Changing a nanobody against FtsE

The starting design is a 119-residue nanobody modelled against the cell division ATP-binding protein FtsE from the Terrabacteria group. It sits across several helices, a strand and neighbouring loops.

Target sequence: MIHLKNVSKTYKNGVHALRNIDLQIEDGEFVYVIGPTGSGKSTLIKLLDGEEVPNEGQVIVNDINVGKLRHSRVPVYRRNIGVVFQDFRLLPKMTVFENIAFALEILAMGKIEIRRRVREVLDLVDLRDKAKAFPSELSGGQQQRATIGRAIANHPKVLIADEPTGNLDPEKSKEIVELLEKINEVENTTIVMVTHDSDLVNTYKKRTIALEEGCIVSDLMEGGYLKHD

Starting binder sequence: QLQLVESGGGLVQAGGSLRLSCTASGRPILAGWFRQGPGKEREFVALIIWAAGTTYYADSVKGRFTISRDNAKNTLYLQMNSLKSEDTAVYYCAANASIYLLGDEFQYWGKGTRVTVSS

Residues are numbered sequentially along each chain, without an antibody scheme. Binder I29, L30, I49 and I99 gather around target F102, while binder Y100 rests against target D49, R78, V83 and F85. Binder T54 hydrogen bonds to target E105, and binder Y56 lies on target M94 and E98. Every structure, gain and loss described here is a computational estimate, not a measurement.

Do I99K and L101G make this a better or a worse predicted binder?

Prediction: A far worse one. Binder I99 originally sits against target F102 and A103, while binder L101 only grazes target R89. The candidate cannot be placed reliably. A charged lysine plausibly suits that nonpolar patch poorly, though glycine may also loosen the loop.

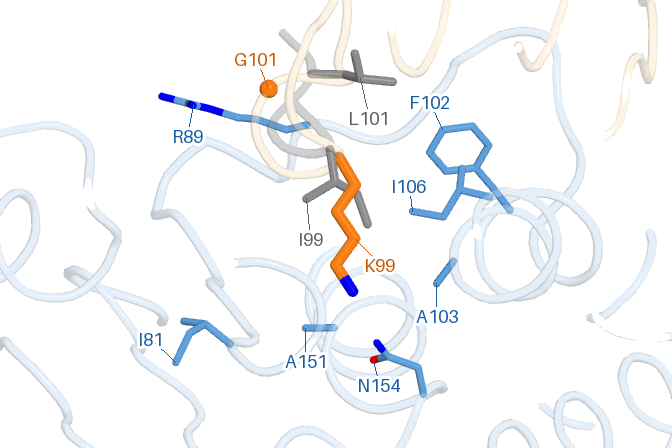
I99K and L101G near target R89, F102 and A103, with old side chains gray, new ones orange and target residues blue. Each close-up shows one of several predicted models, with close polar atoms joined by dashes; some don't hold up in repeat predictions, and the text doesn't count them.

Do A51R and A97S improve predicted binding?

Prediction: No, they make it worse. Beforehand, binder A51 meets target I106 and binder A97 skims target P75; afterwards, the pose is uncertain. Arginine may be too large and polar beside the target's isoleucine, but the two changes cannot be separated.

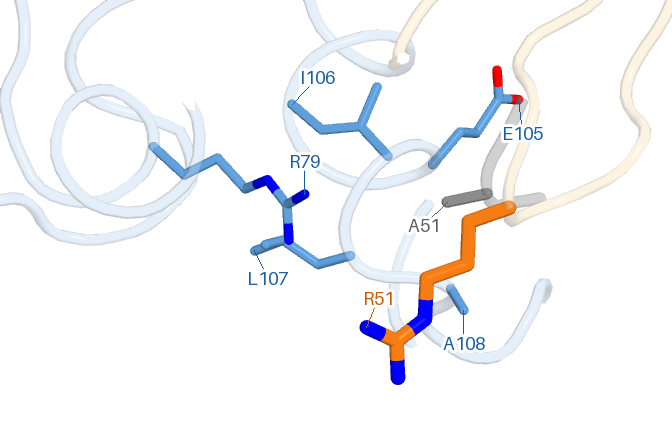
A51R beside target E105, I106 and A108.

True or false: relative to the running best, I29V and D104N would favor modelled binding.

Prediction: False; they would strongly disfavor it. Binder I29 starts against target F102, with binder D104 just reaching target P92. No dependable pose emerges for the candidate. The shorter side chain, the lost charge or both could be responsible.

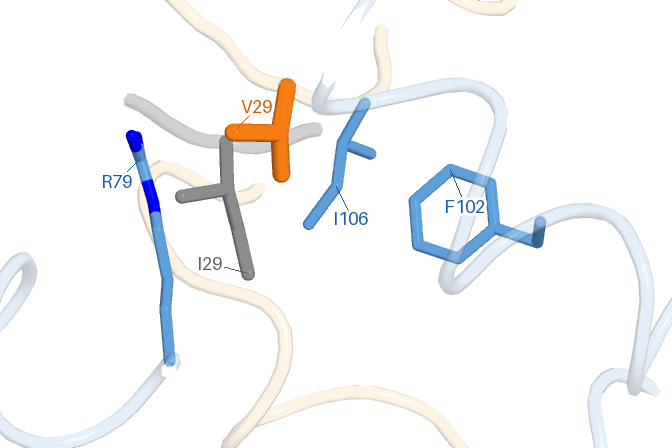
I29V with target R79, F102 and I106.

Is the binder expected to be better or worse with L102E and G103W?

Prediction: Much worse. Binder L102 initially brushes target R89, and binder G103 lightly touches target L90 and P92. With no trustworthy placement for the candidate, one can only infer that this loop struggles with the added charge or bulk.

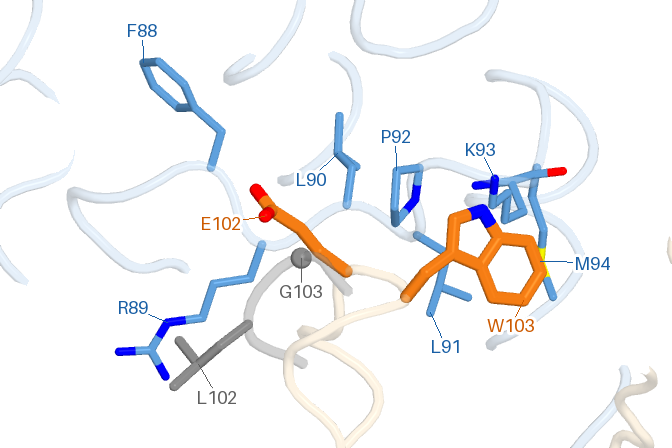
L102E and G103W laid onto the earlier design's pose, near target R89, L91 and P92.

Does Y56F improve computed binding?

Prediction: Yes. Both rings lie against target M94 and E98, so the contacts alone do not explain the gain. Phenylalanine lacks tyrosine's hydroxyl, which may be costly to shield from water here. Y56F is carried forward.

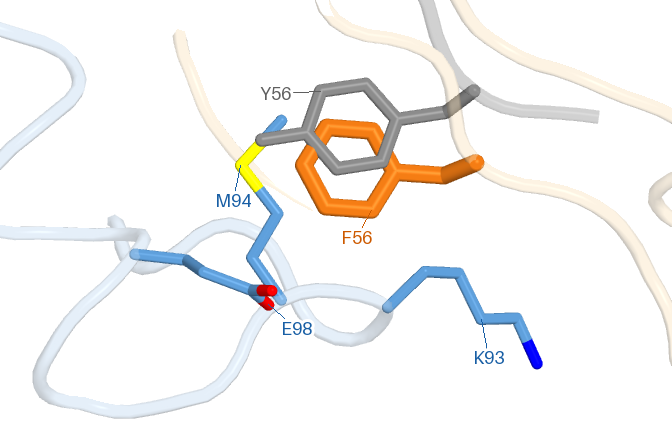
Y56F beside target K93, M94 and E98.

True or false: adding L102H and D104Y would favor predicted binding.

Prediction: False; they would weaken it greatly. In the running best, binder L102 now rests on target L91 and F102. Histidine meets target F85 and R89 instead, while binder Y104 turns a glancing touch on target P92 into contact with P92 and K93. Binder I29 also trades target F102 for I106. The new contacts apparently fail to offset the disruption.

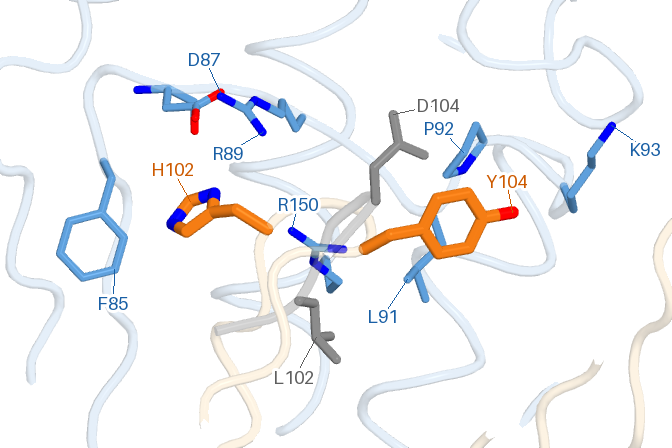
L102H and D104Y among target F85, R89, P92 and K93.

Would I29G and Y100Q give a better or a worse modelled binder?

Prediction: A far worse one. Binder I29 normally covers target F102. Binder Y100 lies against target D49, R78, V83 and F85, with hydrogen bonds to R78 and R89. The candidate has no reliable pose, perhaps because both changes remove nonpolar surface.

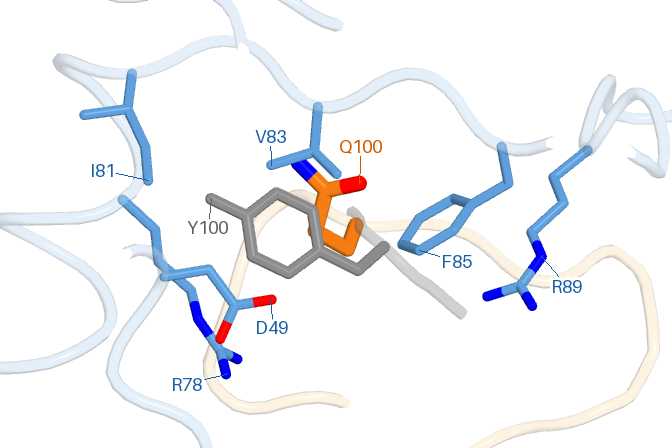
Y100Q with target D49, R78, V83 and F85.

Is L30S expected to improve binding?

Prediction: No, it makes binding much worse. Binder L30 spans target L91 and F102, and with serine the binder finds no convincing placement. This single change suggests that a small polar group cannot replace leucine against those oily side chains.

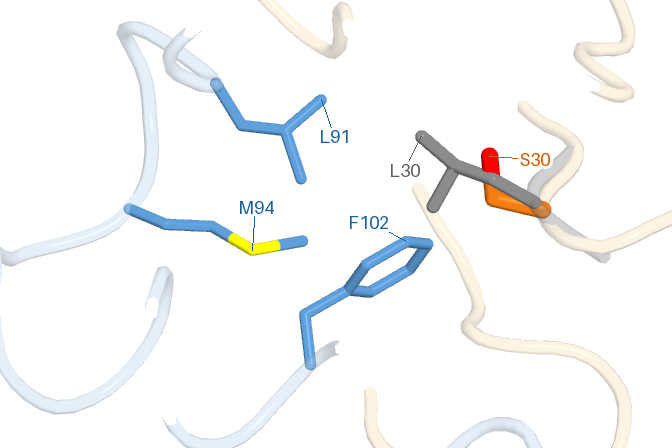
L30S laid onto the earlier design's pose, beside target L91, M94 and F102.

True or false: relative to the running best, L102Y would favor computed binding.

Prediction: False; it would sharply disfavor it. Tyrosine leans on target R89, whereas leucine meets target L91 and F102. Binder Y100 loses its hydrogen bonds to target R78 and R89, and binder I29 shifts from target F102 to I106. The larger ring may unsettle the surrounding fit.

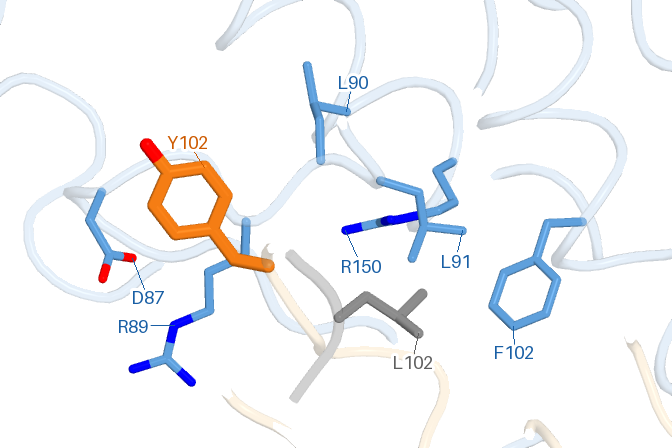
L102Y near target R89, L91 and F102.

Do F56I and G103N yield a better or a worse predicted binder?

Prediction: A much worse one. Binder F56 begins on target M94 and E98, and binder G103 skirts target L90, L91 and P92. The new contacts are too uncertain to read. A branched side chain may replace the flat ring poorly, or the loop may need glycine's flexibility.

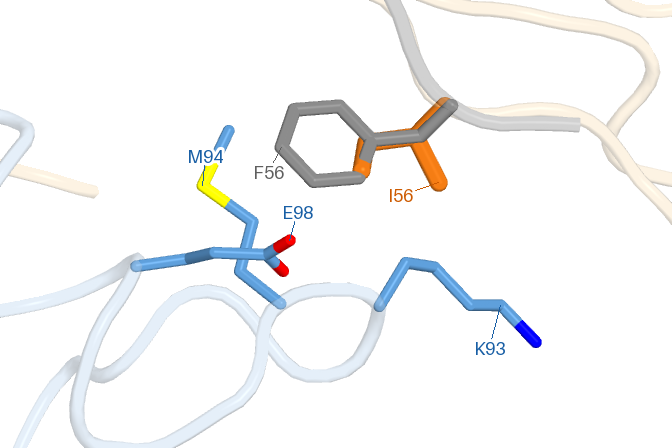
F56I with target K93, M94 and E98.

Does S98D improve modelled binding?

Prediction: Yes. Serine hardly reaches target R78, whereas aspartate settles against it and forms a salt bridge. Binder I99 also gains target I106, although binder Y100 loses its hydrogen bond to the backbone of target R78. Pairing opposite charges is the likely benefit, and S98D joins Y56F in the running best.

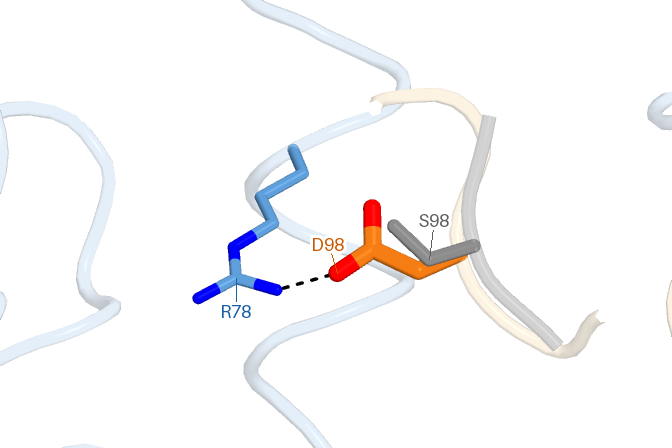
S98D beside target R78.

True or false: Y100V and L102P would favor predicted binding over the running best.

Prediction: True. Valine keeps tyrosine's contacts with target R78, V83 and F85, and the backbone hydrogen bond to target R89 passes from binder position 100 to L101. Proline gives up leucine's contacts with target L91 and F102 and only grazes target R89. Binder D98 gains target P75, while binder I99 exchanges target F102 for R79. Proline may stiffen a useful loop shape, but neither change can take sole credit. Both are carried forward.

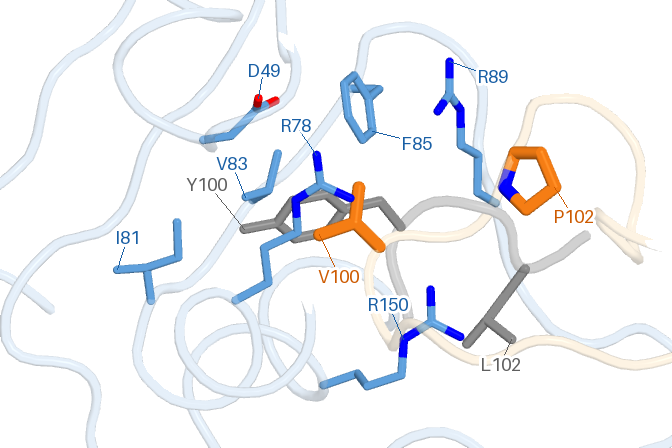
Y100V and L102P among target R78, V83, F85 and R89.

Does A97R make for a better or a worse computed binder?

Prediction: A far worse one. Alanine and arginine alike scarcely touch target P75 and R79. Elsewhere, binder I29 loses target F102, and binder V100 loses target R78 and V83. The harm seems indirect, possibly from bulk distorting the loop or from positive charge near the target's arginines.

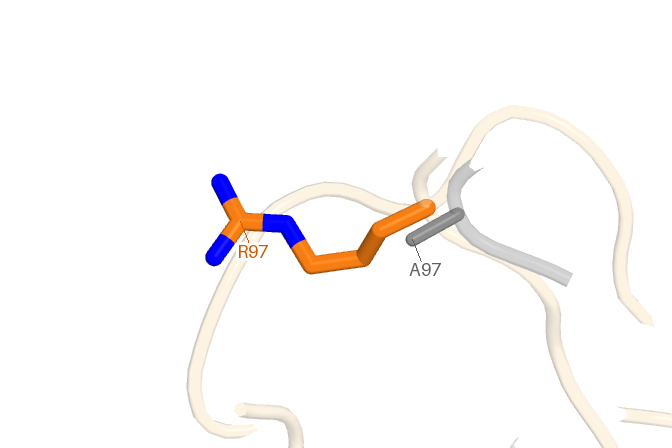
A97R, with no target residue close enough to be drawn.

Are I29V and I99V predicted to improve binding?

Prediction: No, they make it worse. Binder V29 retains target F102 and I106. Binder V99 retains target R78, R79 and I106 but loses A103, and binder L101 no longer rests on target R89. Each change removes a carbon, which probably leaves a looser fit.

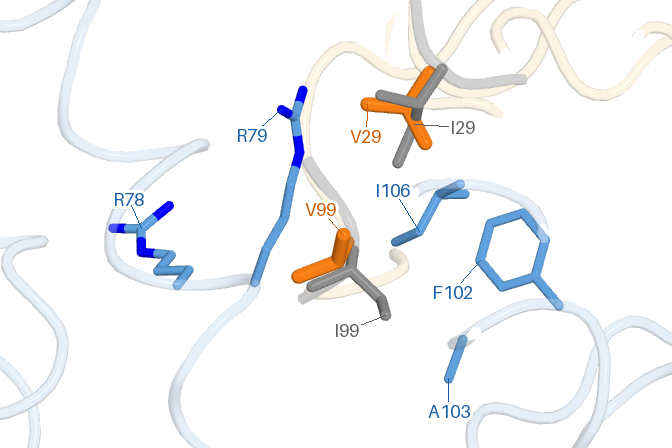
I29V and I99V near target R78, F102, A103 and I106.

True or false: relative to the running best, F56Y would favor modelled binding.

Prediction: False; it would strongly disfavor it. Target M94 and E98 remain the partners, so the contacts offer no explanation. The result agrees with the earlier Y56F candidate, suggesting that the hydroxyl is unwelcome in both settings.

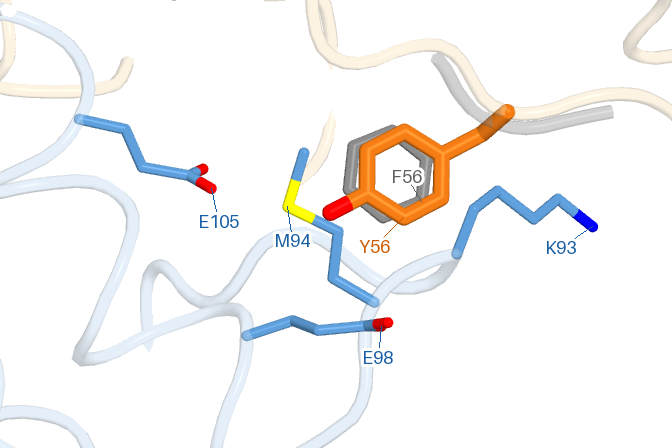
F56Y beside target M94, E98 and E105.

Would I49L leave the predicted binder better or worse?

Prediction: Far worse. Binder I49 fits among target M94, F102, E105 and I106, but the leucine candidate cannot be positioned with confidence. The two side chains have the same atoms, so their different branching probably matters.

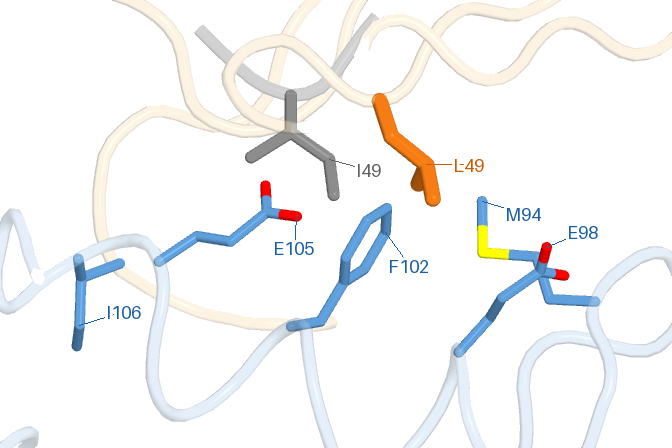
I49L among target M94, F102, E105 and I106.

The best design overall carries Y56F, S98D, Y100V and L102P. It is predicted to bind far better than the start, with a confidently modelled interface.

Final binder sequence: QLQLVESGGGLVQAGGSLRLSCTASGRPILAGWFRQGPGKEREFVALIIWAAGTTFYADSVKGRFTISRDNAKNTLYLQMNSLKSEDTAVYYCAANADIVLPGDEFQYWGKGTRVTVSS

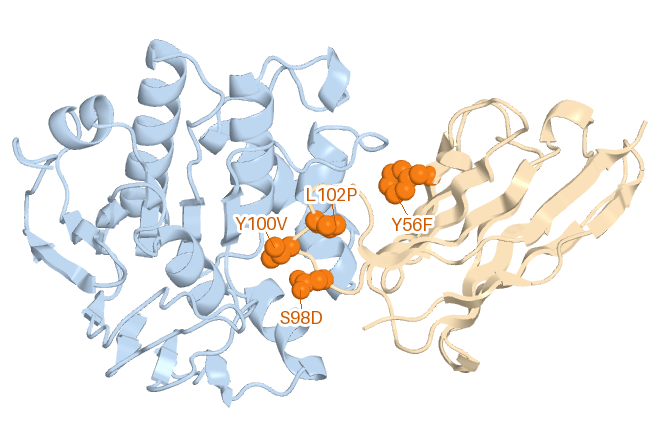
The whole final complex, with the target pale blue, the binder pale orange and side chains that differ from the start as orange spheres.

What does this target want from a binder? The predictions favor closely fitted nonpolar side chains around target L91, F102 and I106, supplied by binder I29, L30, I49 and I99. Single changes support leucine at 30 and isoleucine at 49, while the evidence for 29 and 99 comes from paired changes. They also favor phenylalanine at binder 56 against target M94 and E98, and aspartate at binder 98 opposite target R78. Binder V100, on target V83 and F85, is favored together with binder P102. Modelled hydrogen bonds link binder T54 to target E105 and the backbone of binder L101 to target R89.

On the binder, the predictions argue against serine at 30, leucine at 49, tyrosine at 56 or 102, and arginine at 97. Less directly, they discourage shrinking 29 or 99, putting positive charge at 51 or 99, and replacing G103. Even a hydroxyl or a moved branch can carry a large predicted cost on this surface.